A methionine in a short, glycine-rich loop is the most distinctive residue of this site on the TfoX N-terminal domain-containing protein from Terriglobia. It is the second of two consecutive methionines, and the starting binder, an antibody Fv, packs against both.

Target: MPNKKEYLEFVTDWLAPLGEISERGMMGGHVLYCDGVVFALVANNVLYLKADDVTRPRFEALGLGPFRPFPDNPGTMQFHLPPAEFFEDSEVMEEWGWAAVEVGRRAQAKRKPKGPRGRKKK

Starting Fv: VH: EVQLVESGGNLVQPGGSLRLSCEVSGFTLSDYDMSWVRQAPGQGLEWLSIIGSDGQIYYAESVKDRFTISRPDSKNTLYLQMNSLRAEDTGTYFCARGGKGFSDYLDVWGQGTTVTVSS VL: DIQMTQSPSSLSASVGDRVTITCQASQDILMFVNWYQQKPGKAPKLLIYGASNLHTGVSSKFSGSGSGTHFTLTISSLQPEDIATYYCQQSYLESISFGGGTKVEIK

Folding the sequences together gives this model.
Amino acid sequence: MPNKKEYLEFVTDWLAPLGEISERGMMGGHVLYCDGVVFALVANNVLYLKADDVTRPRFEALGLGPFRPFPDNPGTMQFHLPPAEFFEDSEVMEEWGWAAVEVGRRAQAKRKPKGPRGRKKK
Amino acid sequence: EVQLVESGGNLVQPGGSLRLSCEVSGFTLSDYDMSWVRQAPGQGLEWLSIIGSDGQIYYAESVKDRFTISRPDSKNTLYLQMNSLRAEDTGTYFCARGGKGFSDYLDVWGQGTTVTVSS
Amino acid sequence: DIQMTQSPSSLSASVGDRVTITCQASQDILMFVNWYQQKPGKAPKLLIYGASNLHTGVSSKFSGSGSGTHFTLTISSLQPEDIATYYCQQSYLESISFGGGTKVEIK
């Protein structure tokens, strides 16, 4: 089911206190960025927050299951449902949203460029 | 049994047109994302176009404005209309089915049909 | 556009060797990489989807790993039936792109 434009606008407006929110389309949904850092995705009109080994236990303790990107096949991604109050309480949104942005920053910091590449290549 | 069968590959002159067909069986065509992928002789795979189960259509820049993907509702057939053909369009053309989900992995492929563009 | 740089372009190894093929994306694509095997004269066959998930019916000697920009496909013990060209493919954006392929041969 494609993401509705109205839902994407609502989500990005709600997340605006975190920073500059942008989105990129995929065939199955959208990926959300905060200040250029990937931190969430939206699929079938549902928001999922990026997680890692640091944050995953908090999601699991609340039964906030991982996104299953392949409904007919096994496999999950490190993106989890937000808590129930996420869209009702801005302090909950900021707490969990910032944690997801920090996950994105940790993932970005682990990538180390091998040095400058030619600008005219690819 | 899920099957994709391409047909319509032929020898054509530069500037000509050709329509490829991909007849499907074992699944409902409109429920899946469908792609065309080509392979020039001795070369790698090049994605050309996708039509989503939601009807969204995308093209590779190299074929945009010359190729048209379509999936008429009354048929179990995917089409690729190729216009203004060039020598670099020579190759084997595959249709492929995307697995259901957030992103496209191409889980079923046809055997391919060969297009040769030569003067 | 997302460029997928695959290396090596070809390799030759002995039966039983562990083989590793790498793919580098020009930008962060999360885990949205798929791996395919193509034998001469045949259509590609899906091996791995979503970076690390084994496709149904594929031997567990194939495994995938990585996230972000660096991804690997590993063949744990190379056999003659594994002679093929292997492709990575990104599916992060609305368009699709493939790596250039890695041709695997037996010494």

All structures and binding effects here are computational estimates, and none has been tested experimentally. The prefixes H: and L: mark the binder's heavy and light chains, each numbered sequentially rather than by an antibody scheme. Residues without a prefix belong to the target.

Initially, H:I50, H:Y58 and H:D104 surround that methionine, M27, while H:F102 lies in a largely hydrophobic patch beside M26. Each variant is compared with the incumbent, the best design up to that point.

## Variant 1: L:Y49->R

The framework change L:Y49->R comes out behind in the prediction. The tyrosine packs against F70 and N73 and hydrogen-bonds to the P74 backbone. Arginine keeps the F70 contact and forms a salt bridge with D72, but gives up the others, and H:Y105 loses its hydrogen bond to N73. An exposed charge pair apparently cannot replace the ring's fit against this loop.

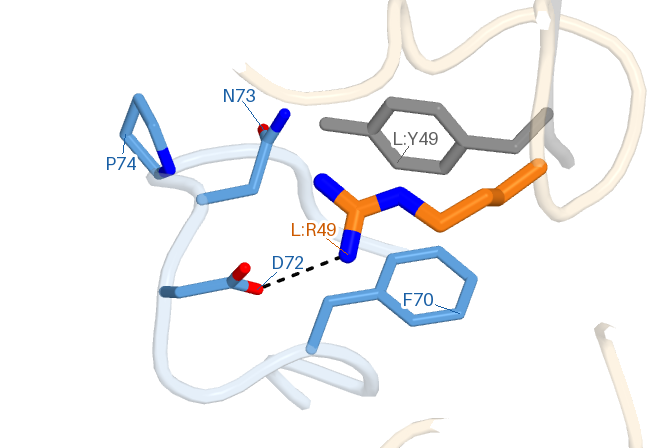
L:Y49->R beside F70, D72, N73 and P74, with the old side chain in gray, the new one in orange and target residues in blue. Dashes in these pictures mark polar contacts in a single prediction; a bond that most other predictions lack is treated as absent in the text.

## Variant 2: L:Y49->T

L:Y49->T also scores below the incumbent. Threonine touches F70 and hydrogen-bonds to N73, but the bond to P74 disappears, as does that between H:Y105 and N73. A short side chain probably covers the loop less well than a broad aromatic ring.

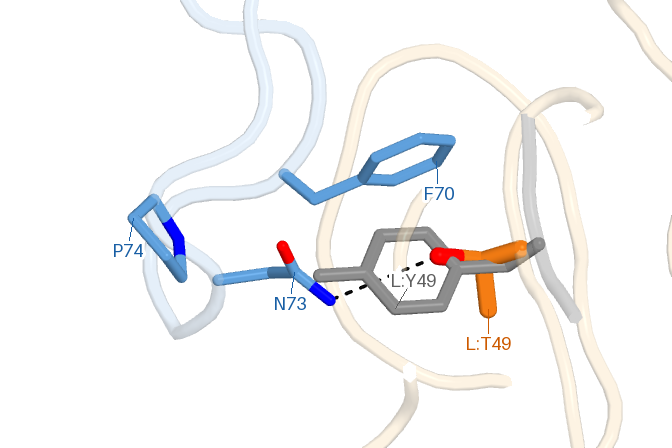
L:Y49->T with F70, N73 and P74.

## Variant 3: H:Y105->D

With H:Y105->D in CDR-H3, the modelled interface deteriorates. Tyrosine rests on F70 and bonds to N73, whereas aspartate only grazes F70. H:F102 also loses its backbone hydrogen bonds to G28 and P69, suggesting that a small, charged replacement both uncovers F70 and unsettles the CDR.

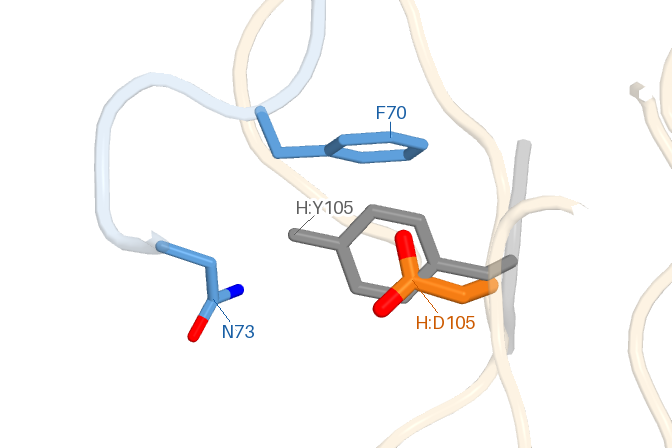
H:Y105->D near F70 and N73.

## Variant 4: H:Y58->F

H:Y58->F in CDR-H2 leaves the prediction essentially unchanged. Either ring packs on M27, so the hydroxyl seems to add little in this pose. The incumbent keeps its tyrosine.

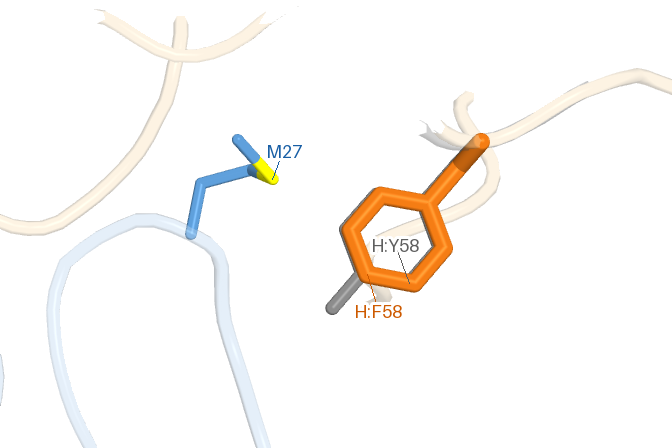
H:Y58->F next to M27.

## Variant 5: H:K100->E

Reversing a CDR-H3 charge with H:K100->E is expected to reduce affinity. Lysine only brushes the stretch from P69 to D72, and glutamate only P71. The pose moves, costing the H:Y58 contact with M27 and hydrogen bonds to G28 and N73. Repulsion from D72 is a plausible cause, although the direct contacts are too faint to establish it.

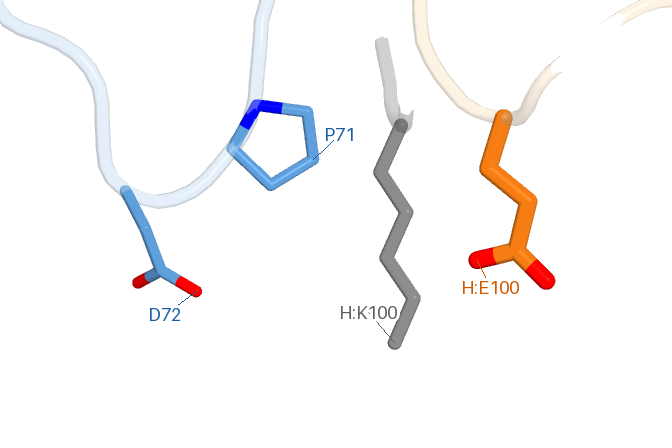
H:K100->E near P71 and D72.

## Variant 6: L:M31->L

L:M31->L in CDR-L1 scores above the incumbent and is carried forward. Both side chains pack on M77, and neighbouring L:F32 now reaches F70. The branched, less flexible leucine may seat this CDR better on the hydrophobic surface. The gain comes despite lost hydrogen bonds from H:Y105 to N73 and from L:Y49 to P74, so neither appears essential.

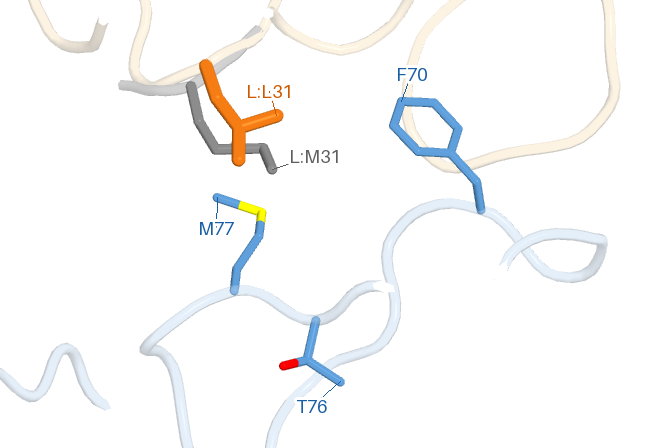
L:M31->L with F70, T76 and M77.

## Variant 7: L:L30->E

The adjacent change L:L30->E comes out ahead in the prediction and joins the incumbent. Leucine packs on V38, M77 and F79. Glutamate retains M77, adds Q78 and hydrogen-bonds to its backbone, a polar partner that leucine's side chain cannot use.

The binder also repositions. H:D33 now packs on M27 and bonds to its backbone, and H:Q56 bonds to the G25 backbone, while H:Y58 and H:D104 leave M27 and H:F102 loses its bond to G28. The benefit may therefore come from the new pose as much as from the glutamate itself.

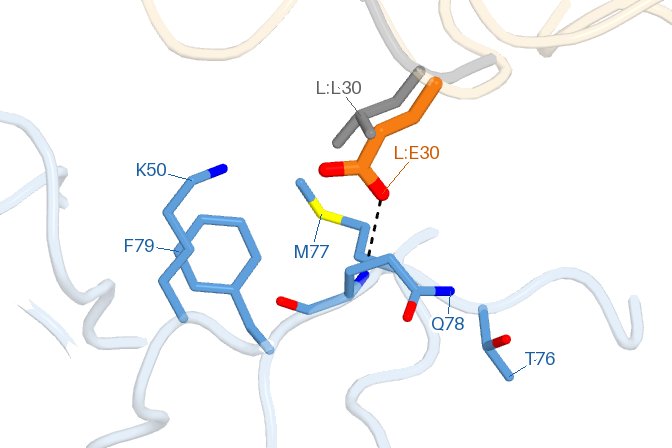
L:L30->E with K50, T76, M77, Q78 and F79, the old binder laid onto the new pose.

## Variant 8: L:Y49->R

On this newer incumbent, L:Y49->R falls far behind in the prediction. Tyrosine here packs on F70 and bonds to N73, while arginine hardly reaches F70 and makes no salt bridge. H:S103 and L:L31 lose their F70 contacts too. As in the earlier pose, the aromatic ring seems the better match for this loop.

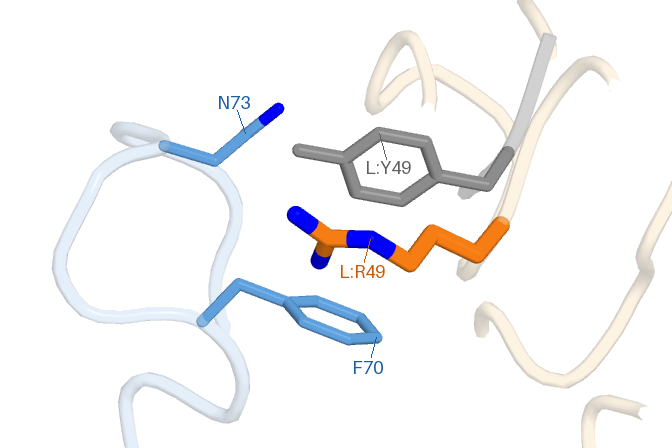
L:Y49->R beside F70 and N73.

## Variant 9: H:F102->G

H:F102->G in CDR-H3 is expected to reduce affinity sharply. Phenylalanine contacts M26, G28, G29, L41, A43, F67, P69 and M77, and glycine preserves only the backbone hydrogen bond to P69. The pose shifts, and L:E94 loses its hold on R24 and Y33. Leaving this hydrophobic pocket empty probably removes the interface's main anchor.

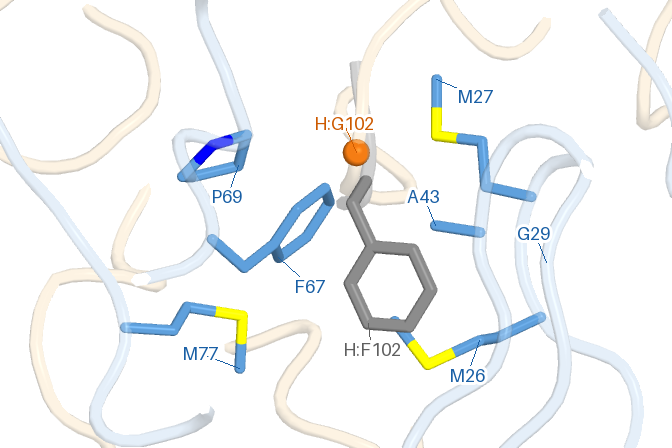
H:F102->G among M26, M27, G29, A43, F67, P69 and M77.

## Variant 10: L:Y92->F

The modelled interface deteriorates badly with L:Y92->F in CDR-L3. In the incumbent, the tyrosine hydrogen-bonds to K50, but phenylalanine finds no stable contact. The binder moves, separating H:D33 from M27 and H:Y58 from R24. Unlike the hydroxyl removed in variant 4, this one has a partner and seems to help fix the pose.

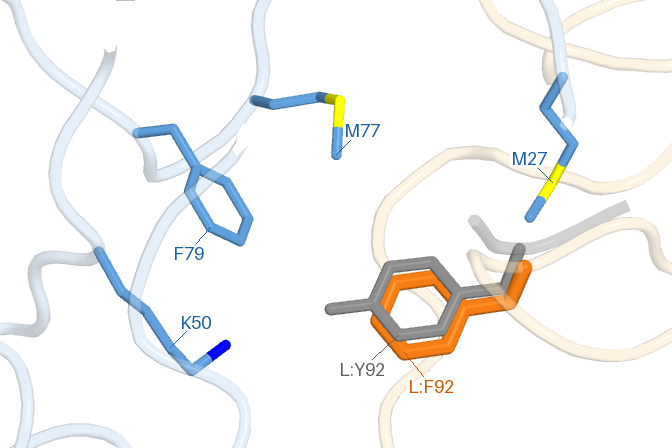
L:Y92->F with M27, K50, M77 and F79.

## Variant 11: H:G99->F

H:G99->F in CDR-H3 scores far below the incumbent. Neither residue does more than skim M27, so the ring brings little direct packing. Some contacts appear elsewhere, but H:D33 loses its bond to the M27 backbone, and H:F102 loses both packing and hydrogen bonding to P69. The added bulk likely distorts a loop shape that glycine permits.

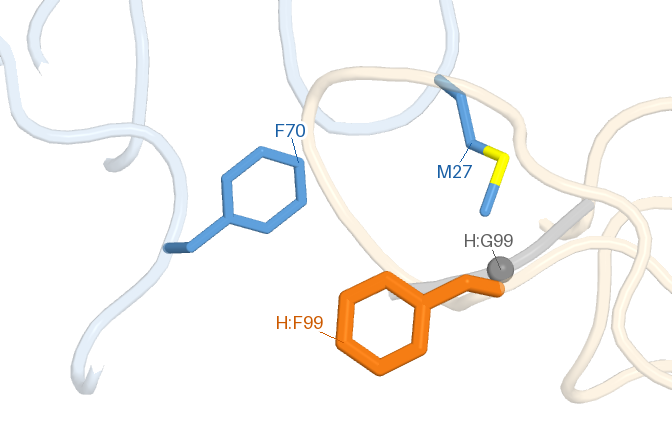
H:G99->F near M27 and F70.

## Variant 12: L:L93->F

Enlarging a CDR-L3 side chain with L:L93->F comes out behind in the prediction. Leucine packs on V31 alone, whereas phenylalanine adds M26, V38, M77 and F79, plus a backbone hydrogen bond to R24. However, L:F32 comes away from P69 and F70, and H:F102 from A43. The larger ring may gain its contacts at the expense of its neighbours' fit.

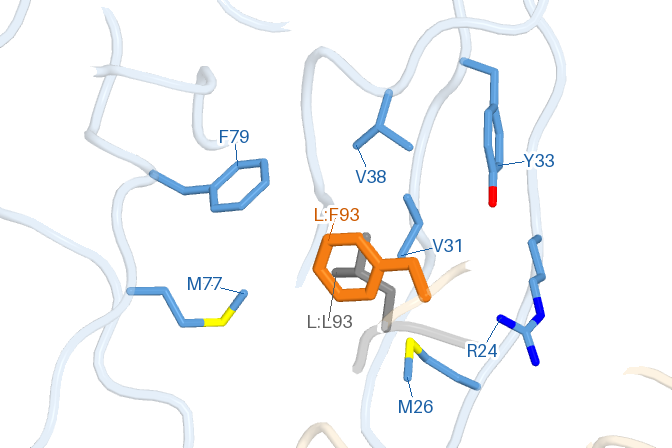
L:L93->F among R24, M26, V31, Y33, V38, M77 and F79.

## Variant 13: H:S103->G

H:S103->G in CDR-H3 is expected to enhance affinity and is kept. Serine packs on F70, while glycine instead forms a backbone-to-backbone hydrogen bond with M27. L:L93 gains M26 and V38, although H:F102 gives up G29 and A43. Glycine's flexibility and small size probably ease the approach to the target's main chain.

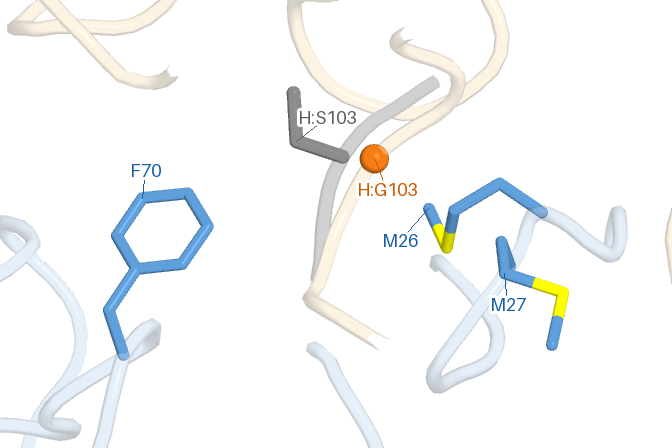
H:S103->G with M26, M27 and F70.

## Variant 14: H:D33->F

With H:D33->F in CDR-H1, the prediction is much poorer. Both residues pack on M27, but only aspartate can hydrogen-bond to its backbone. The pose shifts, breaking the bonds from H:D54 to H30 and from H:Q56 to E23, and a new salt bridge between L:E30 and K50 does not compensate. This spot appears to need a compact hydrogen-bond acceptor more than extra hydrophobic surface.

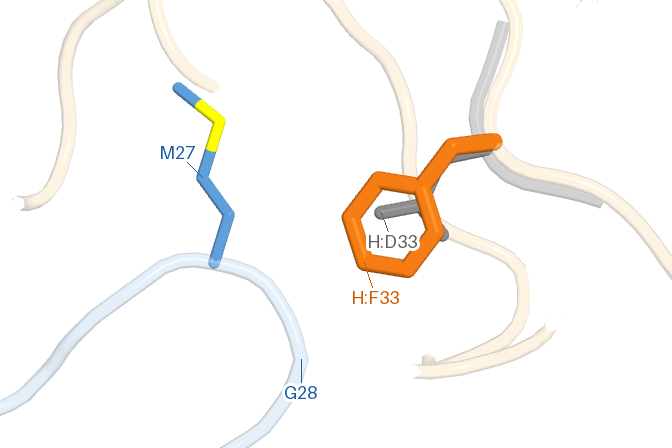
H:D33->F beside M27 and G28, the old binder laid onto the new pose.

## What the target favors

The best design overall is variant 13, which combines L:M31->L/L:L30->E/H:S103->G. It is predicted to be far better than the start, and its interface is modelled with confidence.

Final Fv: VH: EVQLVESGGNLVQPGGSLRLSCEVSGFTLSDYDMSWVRQAPGQGLEWLSIIGSDGQIYYAESVKDRFTISRPDSKNTLYLQMNSLRAEDTGTYFCARGGKGFGDYLDVWGQGTTVTVSS VL: DIQMTQSPSSLSASVGDRVTITCQASQDIELFVNWYQQKPGKAPKLLIYGASNLHTGVSSKFSGSGSGTHFTLTISSLQPEDIATYYCQQSYLESISFGGGTKVEIK

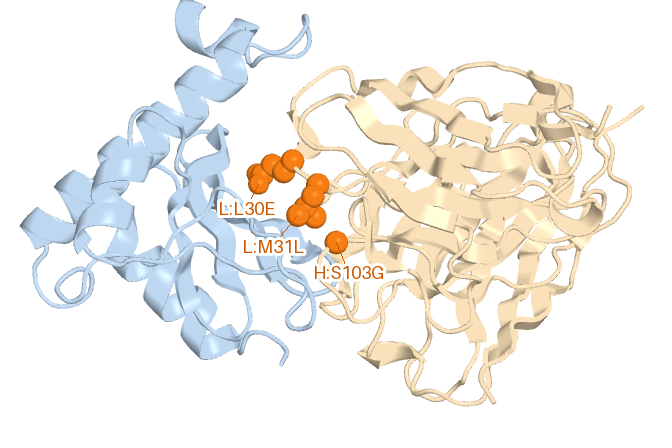
The final complex, with the target in pale blue, the binder in pale orange and side chains that differ from the start as orange spheres.

The predictions favor a hydrophobic core held in register by specific hydrogen bonds. H:F102 supplies a large aromatic anchor against M26, L41, F67, P69 and M77. Around F70, the preferred residues are tyrosine at L:Y49 and leucine at L:L31, alongside the ring of L:F32. Tyrosine also outperforms aspartate at H:Y105, and leucine suits the V31 and V38 patch better than phenylalanine at L:L93.

The methionine loop favors partners for its backbone, namely a small acceptor at H:D33 and glycine at H:G103, with H:Q56 and H:Y58 bonding to nearby G25. On the light chain, the models favor the L:Y92 hydroxyl for K50 and the L:E30 carboxylate for the Q78 backbone.

The predictions argue against emptying the anchor pocket, adding bulk at H:G99, making H:K100 acidic, or trading these polar partners for plain hydrophobic rings. Extra contacts or a new salt bridge offer no assurance of a gain when the surrounding fit suffers.